Designing a small binder for indole-3-glycerol-phosphate synthase

This site poses a problem of mixed chemistry. Oily side chains and exposed strand backbone lie beside acidic and basic groups, and a binder must cover the former without stranding the charges of the latter. The target is indole-3-glycerol-phosphate synthase from Enterobacteriaceae, an enzyme of tryptophan biosynthesis.

Target sequence: MQTVLAKIVADKAIWVEARKQQQPLASFQNEIVPTQRNFYDALAGTRTAFILECKKASPSKGLIREDFDPAAIASIYKHYASAISVLCDEKYFQGSFDFLPIVSQVAPQPILCKDFTIDPYQIYLARYYQADACLLMLSVLDDEQYRQLSAVAHSLNMGVLTEVSNEEELGARHRPEGEGGGH

Starting binder, 73 residues: MKRLLGVGDSEFARIVREVIEPFAKLGIGSSVTAEELVKQFRELAAKRDDDDDDSVIEVDDDDSPFSAYVISR

All structures here come from modelling, and every effect on binding is predicted from those models, not measured. Each round mutates the incumbent, the best binder so far.

Problem 1. Valine 7, in the binder's first helix, has no lasting target contact. Glutamate 58, in its first strand, lies against target His174 and near Glu163. What follows from changing valine 7 to glutamate and glutamate 58 to tyrosine?

Solution. The pair is expected to help and is carried forward. Tyr58 keeps the His174 contact and hydrogen-bonds to target Glu53 and Lys114, while Glu7 only grazes target Arg47. Relieving repulsion from Glu163 may matter, though neither mutation is tested alone.

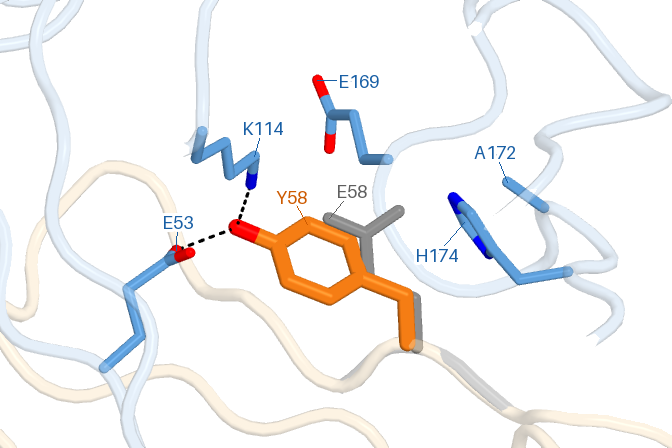
Glutamate 58 (gray, old) to tyrosine (orange, new), with target Glu53, Lys114 and His174 (blue). Here and below, any dashes link polar atoms that lie close in one sampled model; some don't hold up in repeat predictions, and the text doesn't count them.

Problem 2. Loop residue Asp62 hydrogen-bonds to target Ser60 and touches Lys61. Ala68, in the second strand, brushes target Ile51 and Leu52. How do aspartate 62 to valine and alanine 68 to leucine fare?

Solution. They are expected to hurt badly, and the incumbent stays. No reliable binding arrangement emerges. A lost hydrogen bond or a crowded strand could be responsible.

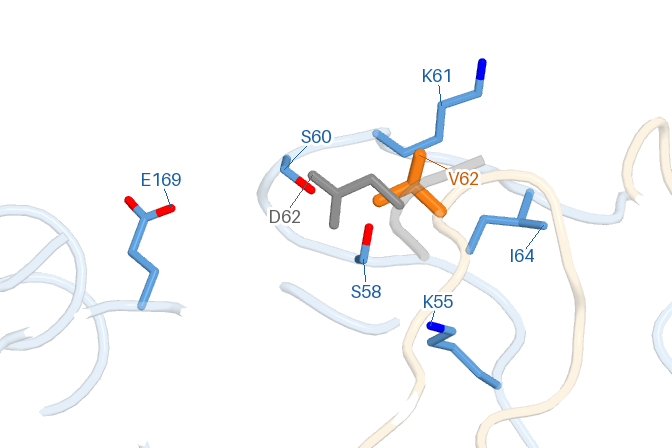
Aspartate 62 to valine, near target Ser60 and Lys61.

Problem 3. Helix residue Glu11 rests against target Phe50. Strand residue Ile71 pairs its backbone with target Ala49 and touches Ile51. What about glutamate 11 to lysine with isoleucine 71 to tryptophan?

Solution. This is expected to be a much weaker binder and is dropped. Its placement is uncertain. Tryptophan may be too bulky here, but the charge reversal could also contribute.

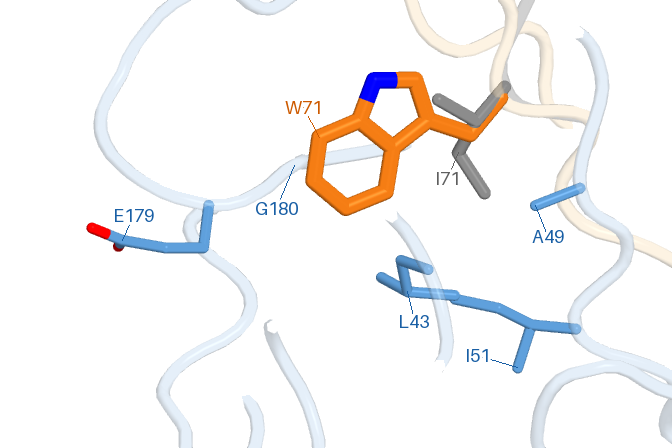
Isoleucine 71 to tryptophan, near target Leu43, Ala49 and Ile51.

Problem 4. Loop residue Asp61 makes a backbone hydrogen bond to target Lys55. Strand residue Tyr69 pairs with target Ile51, touches Leu161 and His174, and hydrogen-bonds to Lys114. What do aspartate 61 to isoleucine and tyrosine 69 to histidine do?

Solution. Weaker binding is expected, so neither is kept. The model cannot place this variant with confidence. Histidine may fall short of tyrosine's partners, or isoleucine may suit the polar loop poorly.

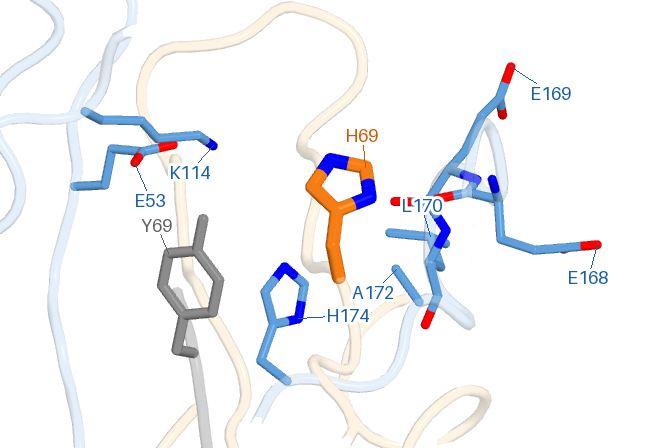
Tyrosine 69 to histidine, overlaid on the incumbent's pose, with target Glu53, Lys114 and His174.

Problem 5. Pro22, in the first helix, touches target Ile76. What is the effect of proline 22 to aspartate?

Solution. The mutation is expected to help greatly and enters the incumbent. Asp22 retains the Ile76 contact and adds a hydrogen bond to target Tyr80. That bond is a likely reason, and removing proline may also ease the helix by restoring a backbone hydrogen-bond donor.

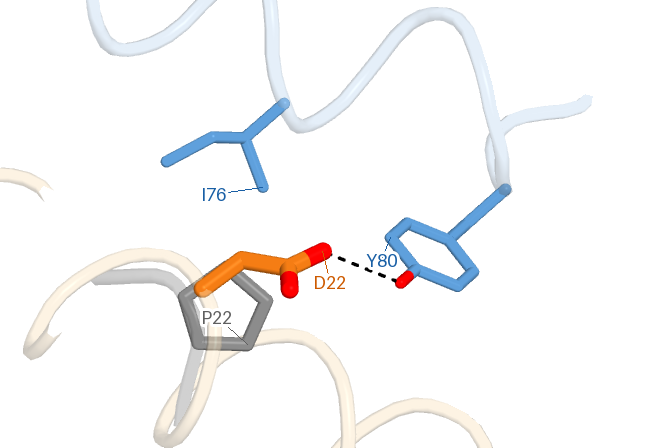
Proline 22 to aspartate, beside target Ile76 and Tyr80.

Problem 6. Loop residue Ile28 leans on target Arg65. How does isoleucine 28 to leucine compare?

Solution. Little difference is expected, and the incumbent stands. Leu28 makes a backbone hydrogen bond to Arg65 in place of the earlier packing. Either isomer seems adequate.

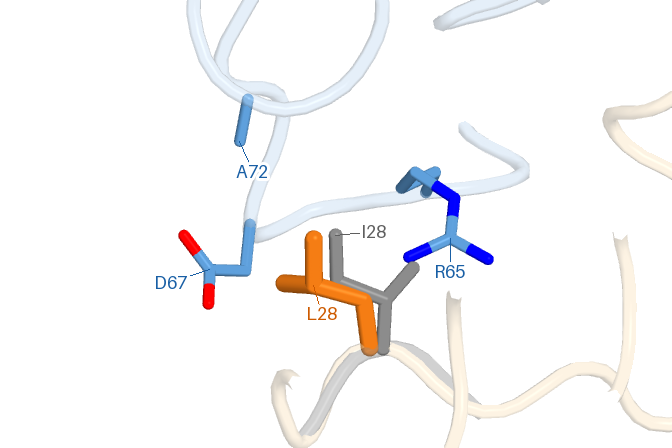
Isoleucine 28 to leucine, near target Arg65.

Problem 7. Tyr58 hydrogen-bonds to target Glu53 and Lys114. What happens with tyrosine 58 to lysine?

Solution. Predicted binding is about level, and tyrosine stays. Lys58 loses both bonds and sits near the like-charged Lys114, while binder Glu7 gains a salt bridge to target Arg47, perhaps compensating. Tyrosine's bonds thus look dispensable. Both residues avoid the original negative charge, which may matter more.

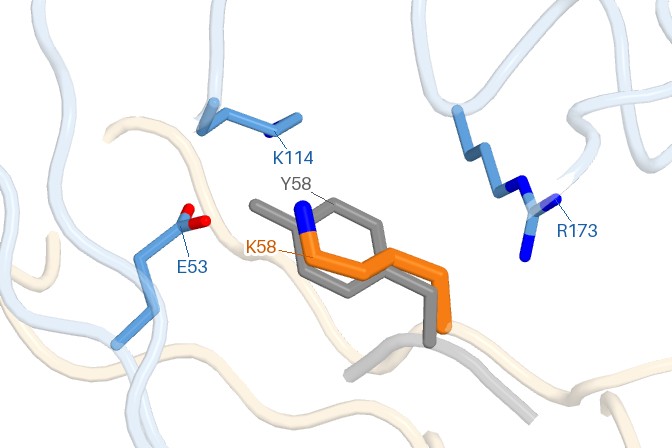
Tyrosine 58 to lysine, with target Glu53 and Lys114.

Problem 8. Helix residue Ile15 contacts target Phe50 and Tyr80, and loop residue Gly27 skims target Asp67. What comes of isoleucine 15 to alanine plus glycine 27 to tyrosine?

Solution. A far weaker binder is expected, and it is discarded. Ala15 hardly reaches Tyr80. Tyr27 meets target Arg65, Asp69 and Ile73 and hydrogen-bonds to the backbone of Asp67 and Asp69, but the binder shifts. The new contacts apparently cannot offset that displacement or the lost helix packing.

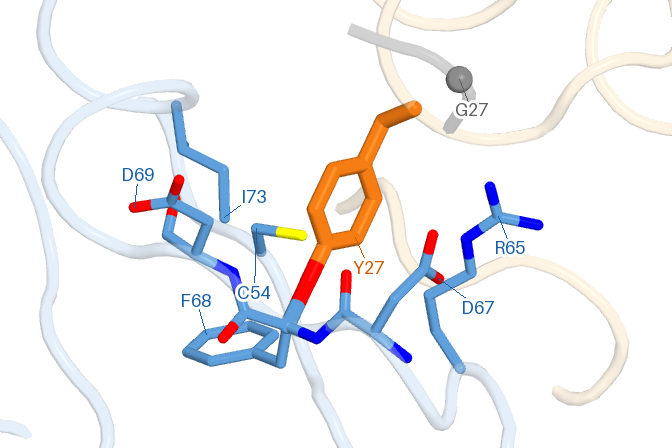
Glycine 27 to tyrosine, the old binder overlaid on the new pose, with target Arg65, Asp67, Asp69 and Ile73.

Problem 9. Loop residue Pro65 shares a backbone hydrogen bond with target Lys55 and touches Ile64 and Arg65. What does proline 65 to glutamine change?

Solution. It is expected neither to help nor to hurt, so proline remains. Gln65 keeps those interactions, touches target Cys54 and adds a hydrogen bond to the Lys55 backbone. The retained main-chain bond may count for more than the side chain.

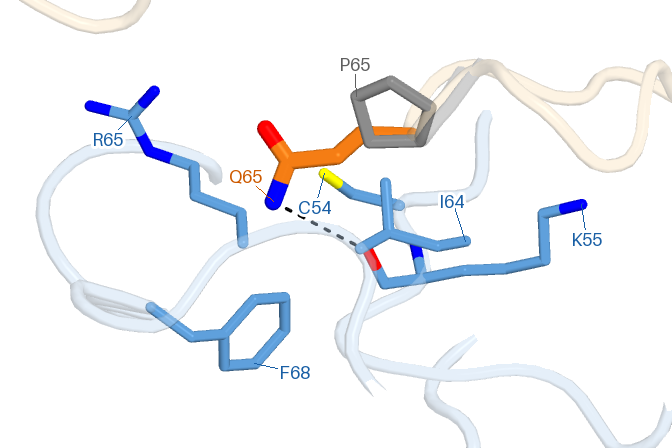
Proline 65 to glutamine, with target Cys54, Lys55, Ile64 and Arg65.

Problem 10. Next to Pro65 and its bond to target Lys55, strand residue Phe66 nestles against target Leu52 and Tyr77. How do proline 65 to glutamate and phenylalanine 66 to arginine perform?

Solution. The expected harm is large, and both are rejected. No dependable complex is modelled. Since position 65 accepts glutamine, a charged arginine in phenylalanine's oily seat is the likelier cause, though glutamate is not cleared.

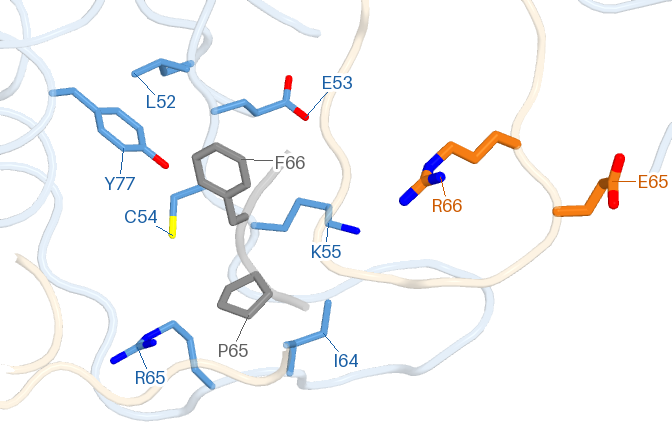
Proline 65 to glutamate and phenylalanine 66 to arginine, overlaid on the incumbent's pose, with target Leu52, Lys55 and Tyr77.

Problem 11. Loop residue Asp63 forms a salt bridge with target Lys61, while Tyr69 contacts target Ile51, Leu161 and Lys114. What results from aspartate 63 to asparagine and tyrosine 69 to alanine?

Solution. Binding is expected to be much weaker, leaving the incumbent in place. Asn63 loses the salt bridge. Ala69 still pairs with and touches Ile51 but reaches neither Leu161 nor Lys114. Both losses plausibly contribute, and backbone pairing alone appears insufficient.

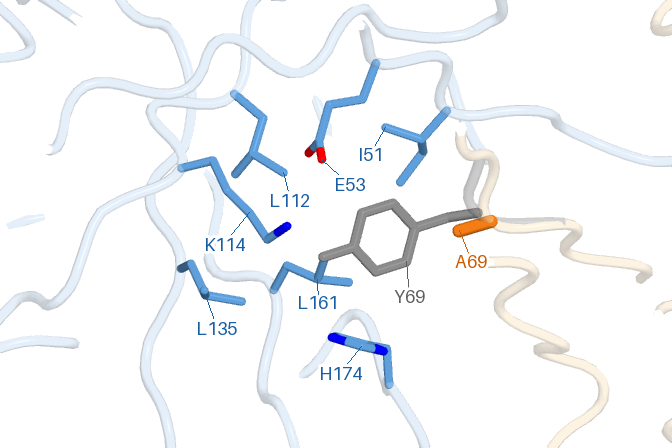
Tyrosine 69 to alanine, with target Ile51, Lys114 and Leu161.

Problem 12. Helix residue Phe12 sits against target Phe50. What is the verdict on phenylalanine 12 to leucine?

Solution. It is expected to hurt, so phenylalanine is retained. Leu12 still touches Phe50, but contacts elsewhere lapse, including binder Val19 with target Tyr77. The larger aromatic ring probably seats the helix better.

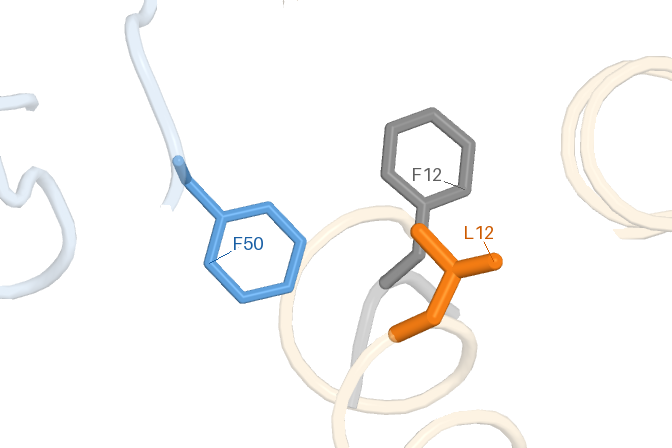
Phenylalanine 12 to leucine, beside target Phe50.

Problem 13. Helix residue Glu18 touches target Tyr80, and the terminal Arg73 only just meets target Gly45. Where do glutamate 18 to alanine and arginine 73 to leucine lead?

Solution. This is expected to be a stronger binder and becomes the incumbent. Ala18 still touches Tyr80. Leu73 rests on target Ala44 and makes a backbone hydrogen bond with Arg47. Longer strand pairing or alanine's preference for helices could explain the gain.

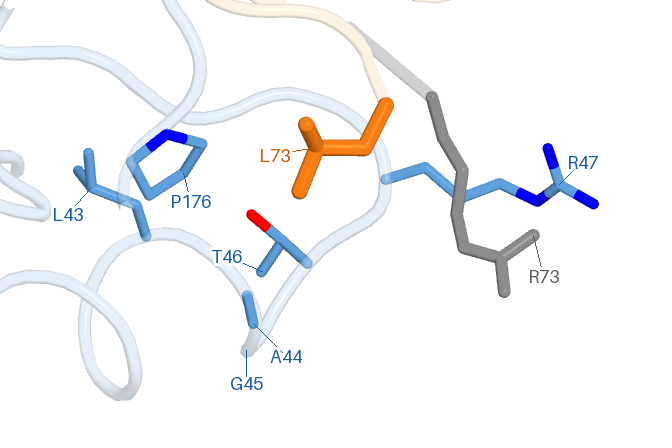
Arginine 73 to leucine, with target Ala44, Gly45 and Arg47.

Problem 14. Pro65 bonds to target Lys55, and Leu73 engages target Ala44 and Arg47. What about proline 65 to leucine with leucine 73 to arginine?

Solution. No real change is expected, and the incumbent holds. Leu65 keeps the backbone bond and touches target Cys54 and Arg65. Arg73 hydrogen-bonds to the backbone of target Leu43 and Gly45. Leucine 73 therefore cannot safely take sole credit for the previous gain.

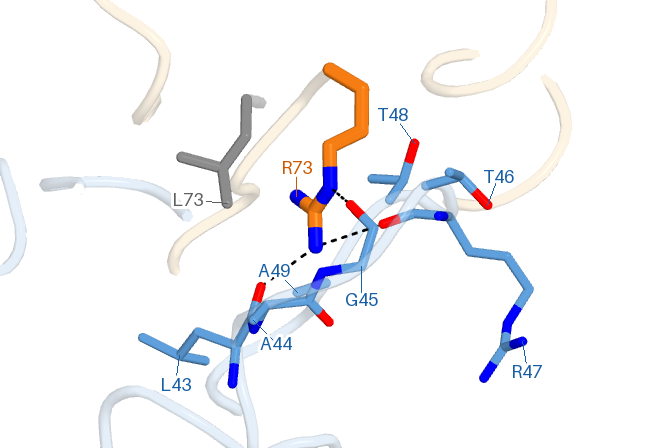
Leucine 73 to arginine, with target Leu43, Gly45 and Thr46.

Problem 15. Ile28 touches target Arg65, and loop residue Asp60 forms a salt bridge with target Lys55. How do isoleucine 28 to leucine and aspartate 60 to threonine fare together?

Solution. They are expected to weaken binding and are set aside. Leu28 again bonds to Arg65 through its backbone. Thr60 offers Lys55 only a neutral hydrogen bond, and binder Ser64 loses its bond to that lysine. Because Leu28 alone is neutral on an earlier incumbent, the missing charge is the main suspect.

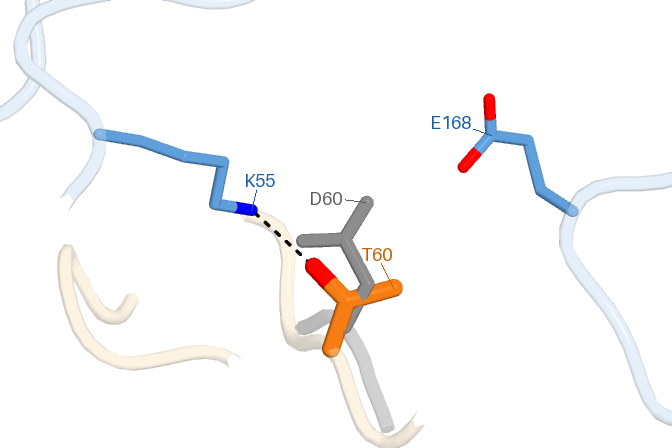
Aspartate 60 to threonine, near target Lys55.

The best design overall comes from round 13 and is expected to be a far stronger binder than the start. It carries Glu7, Ala18, Asp22, Tyr58 and Leu73.

Its sequence: MKRLLGEGDSEFARIVRAVIEDFAKLGIGSSVTAEELVKQFRELAAKRDDDDDDSVIYVDDDDSPFSAYVISL

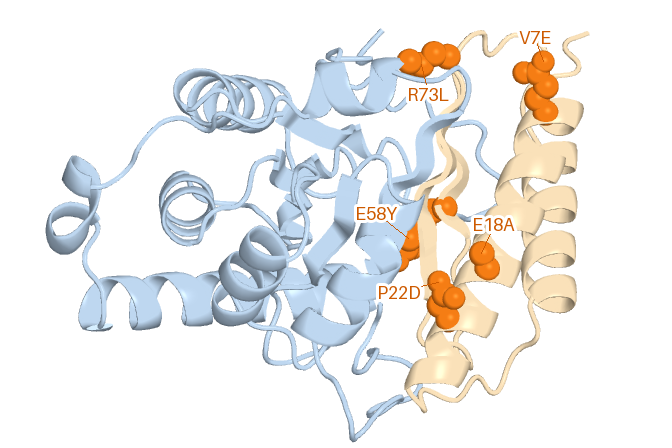
The final complex, target pale blue and binder pale orange, with side chains that differ from the start as orange spheres.

The predictions favor a binder whose second strand pairs with target Ala49, Ile51 and Glu53, with aromatics at binder positions 66 and 69 and a compact hydrophobe at 71. Its helix should cover target Phe50 with Phe12 and Ile15 and offer target Tyr80 a hydrogen-bond partner through Asp22, the clearest single gain. Its loop should keep Asp60 and Asp63 facing target Lys55 and Lys61. Binder positions 28, 58, 65 and 73 allow some variety, though an acid at 58 is probably best avoided. The models argue against shrinking the hydrophobic anchors, adding bulk or charge along the paired strand, and neutralizing the acidic loop, although most of those warnings rest on paired mutations.